Mutating a minibinder against 7,8-dihydroneopterin aldolase

The starting design was a 93-residue minibinder that lay with its third helix against a helix of the target, a Bacteroidota 7,8-dihydroneopterin aldolase. Every structure here was computed, and every binding outcome is a prediction from a modeled interface, with nothing measured.

Target sequence: MHKVCVNGLEIFAFHGISEEEKKTGTTFILDIEIECNFTKAAYEDNLKYTIDYSQVCSIAEEQMKITSNVVEHVAQRIVNAIYQRFSDIKKVKIKIQKKNPPLNAKLFSVGVEIEQ

Starting binder: SREEQIKELEKLIEELERKLKERGYKKKVVKNAVKNLKKYVKKEAGVREGLEFILLNIEQVKFMLKKEGKPENKELLEQAEKVEKKLEELLSQ

Backbone model:
Amino acid sequence: MHKVCVNGLEIFAFHGISEEEKKTGTTFILDIEIECNFTKAAYEDNLKYTIDYSQVCSIAEEQMKITSNVVEHVAQRIVNAIYQRFSDIKKVKIKIQKKNPPLNAKLFSVGVEIEQ
Amino acid sequence: SREEQIKELEKLIEELERKLKERGYKKKVVKNAVKNLKKYVKKEAGVREGLEFILLNIEQVKFMLKKEGKPENKELLEQAEKVEKKLEELLSQ
């Protein structure tokens, strides 16, 4: 079983419901984990079946440019795009954290996690 | 009414899940997307953002079933299309 990980990818974006969020923006932190079909890669000893993490970063950056009211939508779009781009994926897990959320709590970020 | 349409959507999603279970469908991405359909139709189908999230998940189901290309997926795809059409009707209101 192979895992390709993109950890701590920082992307500035404007996701959120409030007008301040949509106008000002903030930094989002993405962690993406992709499990690949281990059996095929192991039998062929062929790196071409390994997912290119630079393409994963590009997918995430492209989707984050499309502003959404709800961060879960962006997360789902990234998951869908990953499945559309690569073959033989067993599972995709993505965590997206929004820095400086507009809350009355003392915290650095809030976020969502999707696993498919 | 809108409430009746949401209940119809819920029934269509339950039927999709039932068909997946009857076939012993195994791919986690599809099963997890259907779990999201069930979760959000009960909680968020009254708001646009919830319907949009549900739509993203049904698109994922359809994509993965088509990608497999198996003839036995025909009935599952037809049911997924019914779910999608009802969602699009609700989103157009």

At one end of the binder's third helix, Glu49 hydrogen-bonded to the target's Asn69 and touched Val70, while Glu52 rested on His73. In the middle, the binder's Phe53 and Leu56 covered the target's His73 and Gln76, Leu56 also reached Arg77 and Asn80, and Asn57 hydrogen-bonded to Gln76 and Gln116. Further along, the binder's Gln60, Phe63 and Met64 lay across the target's Asn80, Tyr83 and Gln84, and Lys67 bonded to the backbone of Tyr83 and Phe86. From the second helix, Val29 touched the target's Tyr83 and Gln116.

Each mutant carried three binder mutations and was compared with the parent, the best design up to that point.

When Val29Gly, Glu52Arg and Asn57Thr were introduced, predicted binding weakened sharply, and no reliable complex emerged. Glycine removed the side chain that had met the target's Tyr83, and threonine was probably a poor substitute for the amide that bonded to Gln76 and Gln116. Arginine also reversed the charge beside His73.

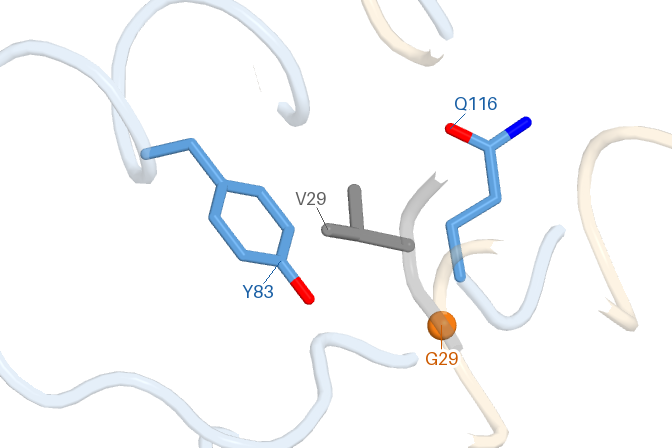
Val29Gly beside the target's Tyr83 and Gln116, with the old side chain gray, the new one orange and target residues blue. These views use one predicted model apiece and draw its polar contacts as dashes; a bond that most other predictions lack is treated as absent in the text.

The binder was next changed by Glu59Gln, Gln60Leu and Phe63Leu, with no net effect on predicted binding. Leu60 kept the target's Asn80 and Tyr83 and added Gln116, while Leu63 touched Tyr83 as well as Gln84. Position 59 made no lasting contact in either form. The binder's Val29 and Asn32 gained hydrogen bonds to Gln116, but Val29 lost Tyr83, Glu49 lost Val70 and Leu56 lost His73. Gains and losses may have canceled, and the parent stayed.

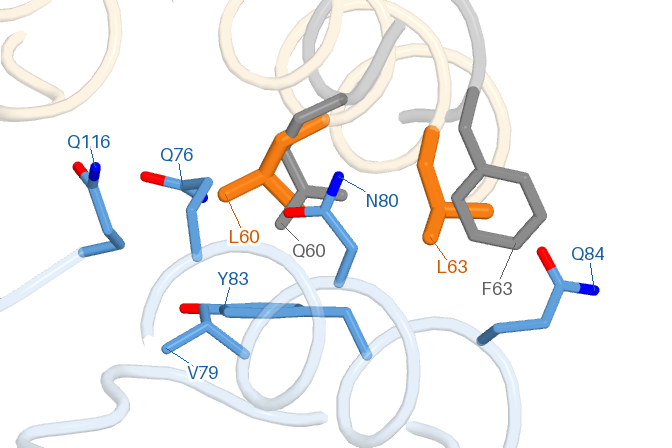
Gln60Leu and Phe63Leu near the target's Asn80, Tyr83, Gln84 and Gln116.

For Glu49Lys, Glu52Leu and Asn57Met, the computed verdict was strongly unfavorable, with no trustworthy placement on the target. Lysine reversed the charge that had faced the target's Asn69, and leucine replaced the acid by His73. Methionine could not reproduce the hydrogen bonds of Asn57, so lost polar pairing was a plausible cause.

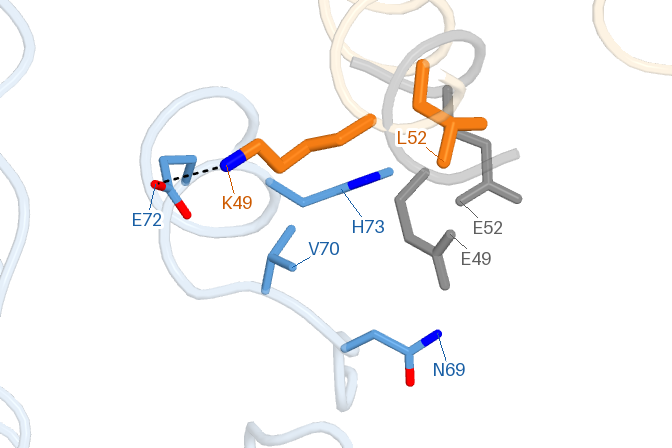
Glu49Lys and Glu52Leu near the target's Asn69, Val70 and His73.

Introducing Asn32Ser, Glu52Ser and Leu56Tyr gave a steep decline in predicted binding and left the binding position uncertain. Asn32 had only grazed the target's Glu115 and Gln116, and Glu52 had touched just His73. Leu56 had been nestled among His73, Gln76, Arg77 and Asn80, where a tyrosine ring may have been hard to accommodate.

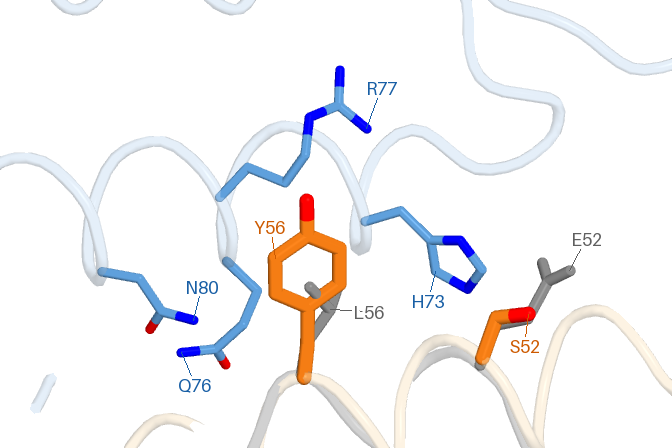
Leu56Tyr and Glu52Ser, laid onto the earlier design's pose, with the target's His73, Gln76, Arg77 and Asn80.

When Lys26Glu, Gln60Leu and Phe63Leu went in, predicted binding improved greatly, and this mutant became the parent. Leu60 lay on the target's Asn80 and Tyr83, as glutamine had, and Leu63 added Tyr83 to its Gln84 contact. Nonpolar side chains suit the face of a tyrosine ring, but the same leucines had brought no net gain alongside Glu59Gln. Either that mutation had masked their benefit or Lys26Glu helped, perhaps through overall charge. Loop position 26 had no persistent target contact before or after, so the contacts did not explain the difference.

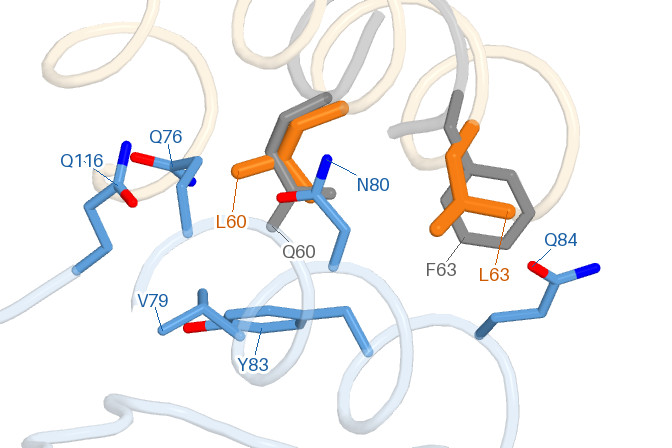
Gln60Leu and Phe63Leu with the target's Asn80, Tyr83 and Gln84.

The new parent was changed by Glu52Ala, Leu56Phe and Leu60Arg. What followed was a severe predicted impairment, with no dependable docking. Glu52 had by now only brushed the target's His73, so the leucines were likelier suspects. Phenylalanine put a rigid ring by Gln76 and Arg77, and arginine brought a long, charged side chain to Asn80 and Tyr83.

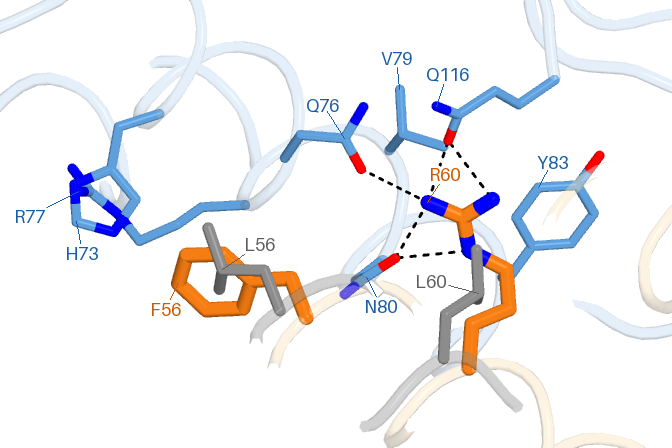
Leu56Phe and Leu60Arg near the target's His73, Gln76, Arg77, Asn80 and Tyr83.

Looking at Leu56Met, Glu59Ile and Leu63Phe, the modeled verdict was heavily unfavorable, and the complex could not be placed with confidence. Methionine kept position 56 nonpolar but gave up leucine's branched shape, which may have mattered against the target's His73, Gln76 and Arg77. Isoleucine replaced an acid that skimmed Asn80. Phenylalanine at 63 had docked in the starting design, so it seemed unlikely to explain the collapse alone.

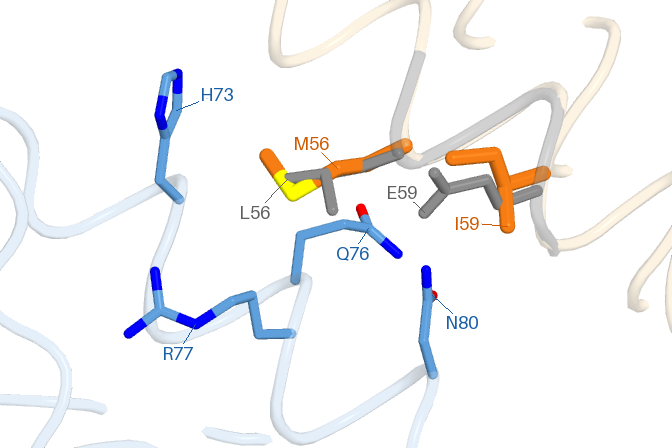
Leu56Met and Glu59Ile with the target's His73, Gln76, Arg77 and Asn80.

Introducing Val29Asn, Phe53Leu and Leu63Tyr produced a large drop in predicted binding, although this mutant still docked. Phe53 had covered the target's Glu72, His73 and Gln76, whereas Leu53 reached only Glu72. Asn29 kept Tyr83 but lost Gln116, which the binder's Asn32 picked up, and Tyr63 kept Tyr83 and Gln84. The binder's Glu49 also lost its packing and backbone hydrogen bond with His73, and Lys67 lost its bond to the Tyr83 backbone. Both ends of the helix appeared to have loosened.

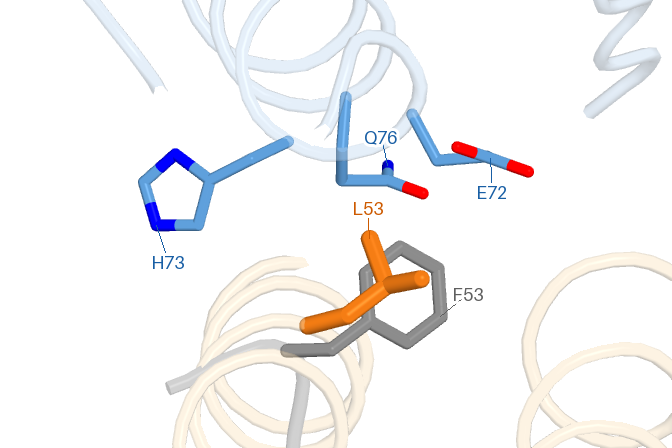
Phe53Leu beside the target's Glu72, His73 and Gln76.

With Val29Ala, Asn32Asp and Gly50Ala introduced, predicted binding improved, and all three were carried into a new parent. Ala29 kept the target's Tyr83 and gave up Gln116, while Asp32 settled against Gln116, which asparagine had only grazed. The binder's Lys28 gained contacts with the target's Lys91, Glu115 and Gln116, so the second helix may have seated better along these strands. Position 50 made no regular contact in either form, though alanine generally steadies a helix better than glycine. The gain could not be assigned to one mutation.

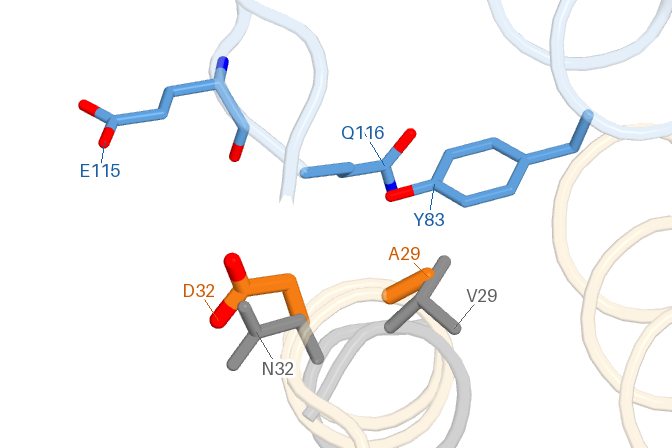
Val29Ala and Asn32Asp near the target's Tyr83, Glu115 and Gln116.

This parent was changed by Glu52Tyr, Phe53Leu and Leu63Ile, and predicted binding stayed about level, so none was kept. Tyr52 skimmed the target's His73 much as glutamate had. Leu53 held Glu72 and His73 but lost Gln76, Ile63 added Asn80 to Tyr83 and Gln84, and the binder's Glu49 gained a hydrogen bond to Asn69. Leucine at 53 was therefore tolerable in this setting, which cautioned against blaming it alone for the earlier drop.

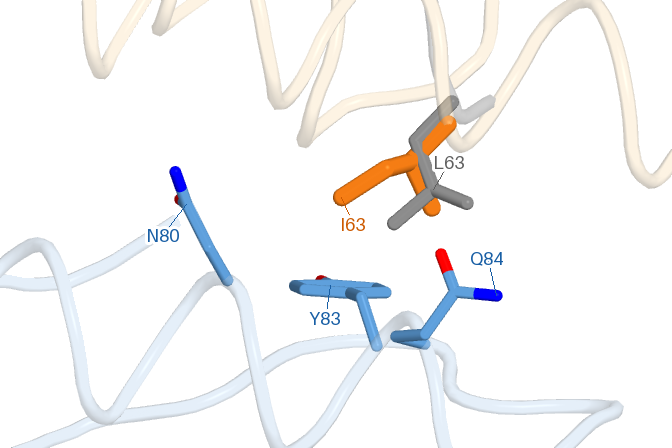
Leu63Ile with the target's Asn80, Tyr83 and Gln84.

For Ala29Ser, Leu56Gln and Leu63Glu, the computed verdict was deeply unfavorable, and no convincing bound arrangement appeared. All three turned nonpolar contacts polar: positions 29 and 63 had lain on the target's Tyr83, and 56 on His73, Gln76 and Arg77. Burying polar groups without partners costs them their hydrogen bonds to water, a likely penalty here.

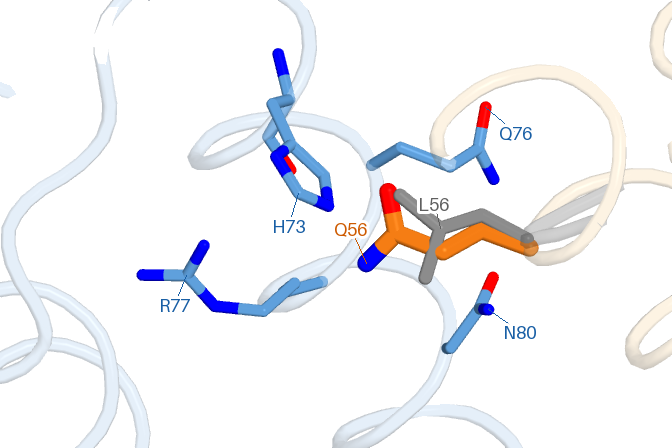
Leu56Gln among the target's His73, Gln76, Arg77 and Asn80.

Introducing Ala29Gln, Glu52Lys and Leu56Tyr brought a major decline in predicted binding, without a credible docked structure. Glutamine added polar bulk where alanine had met the target's Tyr83, and lysine put a positive charge near His73. Tyrosine at 56 had now fared badly with two different sets of companions, adding to the suspicion that it fitted poorly by Gln76 and Arg77.

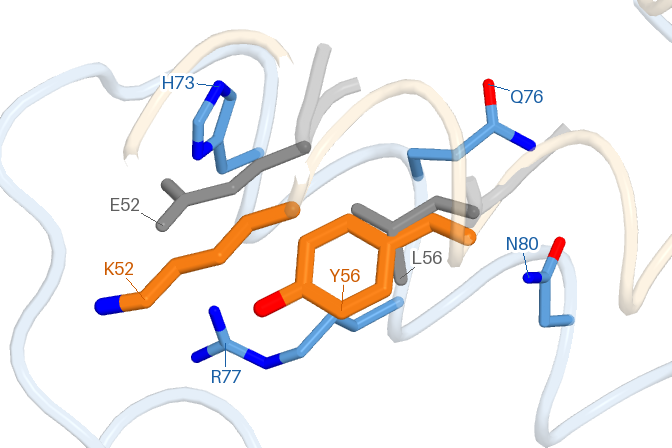
Leu56Tyr and Glu52Lys near the target's His73, Gln76, Arg77 and Asn80.

When Glu49Asn, Leu56Gly and Lys67Asn were introduced, predicted binding weakened drastically and the binder found no reliable seat. Glycine removed the central side chain and may have destabilized the helix. The flanking mutations shortened Glu49, which had lain on the target's Val70 and His73, and Lys67, which had reached the backbone of Tyr83 and Phe86.

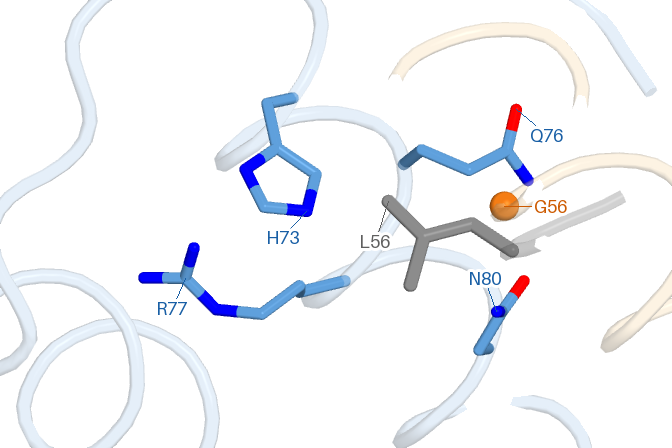
Leu56Gly with the target's His73, Gln76, Arg77 and Asn80.

The binder was changed by Lys28Asn, Leu60Tyr and Lys67Gln, and a large predicted impairment followed, with its placement unresolved. Both lysines lost length and charge, probably weakening the contacts of position 28 around the target's Glu115 and the bonds of position 67 to its backbone. Tyrosine at 60 may also have crowded Asn80 and Tyr83, where the smaller glutamine and leucine had both fitted.

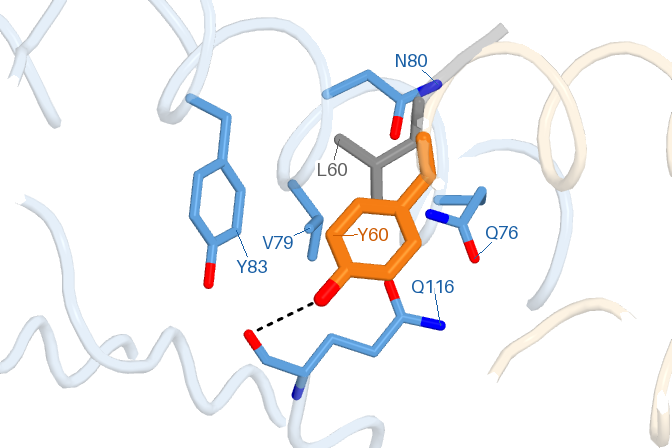
Leu60Tyr near the target's Asn80, Tyr83 and Gln116.

Looking at Glu49Leu, Phe53Ile and Leu56Phe, the modeled verdict was sharply unfavorable, with no well-defined complex. All three original side chains had touched the target's His73, so its whole surround changed at once. The new residues were all nonpolar, suggesting that hydrophobicity could not substitute for shape on this patch.

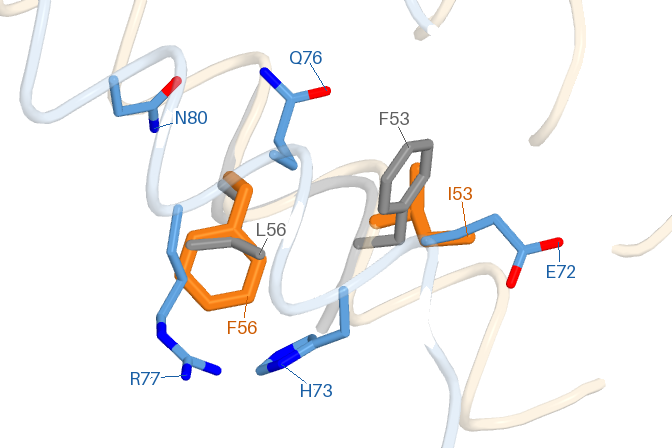
Leu56Phe and Phe53Ile with the target's Glu72, His73, Gln76 and Arg77.

Introducing Glu52Met, Leu56Val and Leu63Val gave a steep fall in predicted binding and no secure position on the target. Methionine replaced a marginal contact with the target's His73. Valine is shorter than leucine and less comfortable in a helix, so it may have fallen short of Gln76 and Arg77 from position 56, and of Tyr83 and Gln84 from 63.

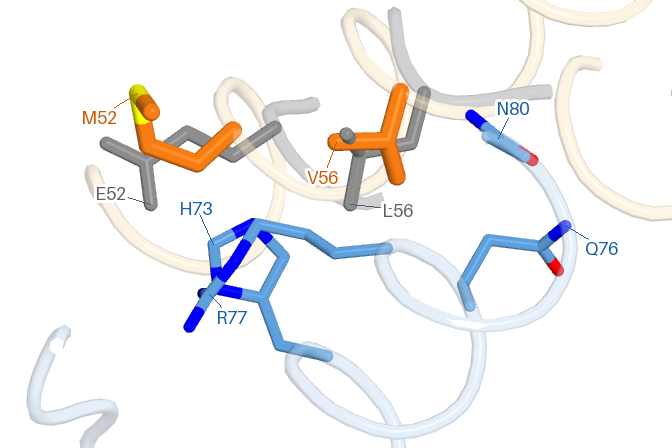
Leu56Val and Glu52Met near the target's His73, Gln76, Arg77 and Asn80.

The best design overall came from the ninth mutant and carried Lys26Glu, Val29Ala, Asn32Asp, Gly50Ala, Gln60Leu and Phe63Leu. Its interface was modeled with confidence, and its predicted binding was far better than that of the starting design.

Final binder: SREEQIKELEKLIEELERKLKERGYEKKAVKDAVKNLKKYVKKEAGVREALEFILLNIELVKLMLKKEGKPENKELLEQAEKVEKKLEELLSQ

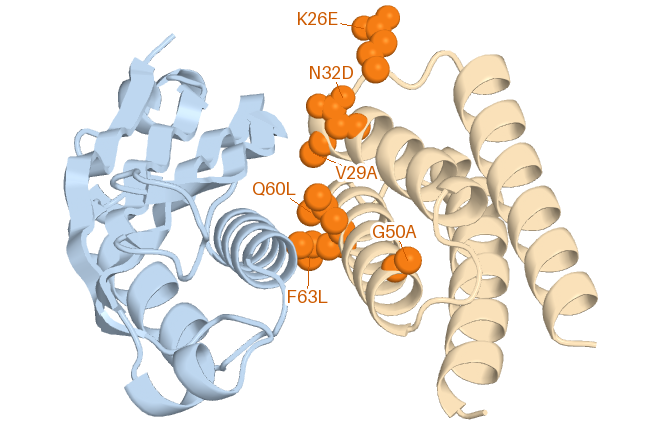
The whole final complex, with the target pale blue, the binder pale orange and side chains that differ from the start as orange spheres.

The predictions favored a binder that covered the target's helix from His73 to Gln84 with well-fitted nonpolar side chains. Binder Leu56 sat at the center: larger, smaller, polar and more flexible replacements all accompanied the loss of a reliable complex, though none was tried alone. Position 53 reached more of the target as phenylalanine, although leucine was tolerated once. Around the target's Tyr83, the favored set was binder Ala29, Leu60, Met64 and Leu63, with isoleucine a plausible alternative at 63.

The predictions also favored keeping the polar contacts: binder Asn57 to the target's Gln76 and Gln116, Lys67 to the backbone of Tyr83 and Phe86, Glu49 by Val70 and His73, and Lys28 and Asp32 near the end of the target's chain. Glu26 and Ala50 accompanied gains without steady contacts of their own. The changes to avoid, on this computed evidence, were replacing Leu56 or Asn57, shortening the contacting lysines, and putting bulky or charged residues at position 60.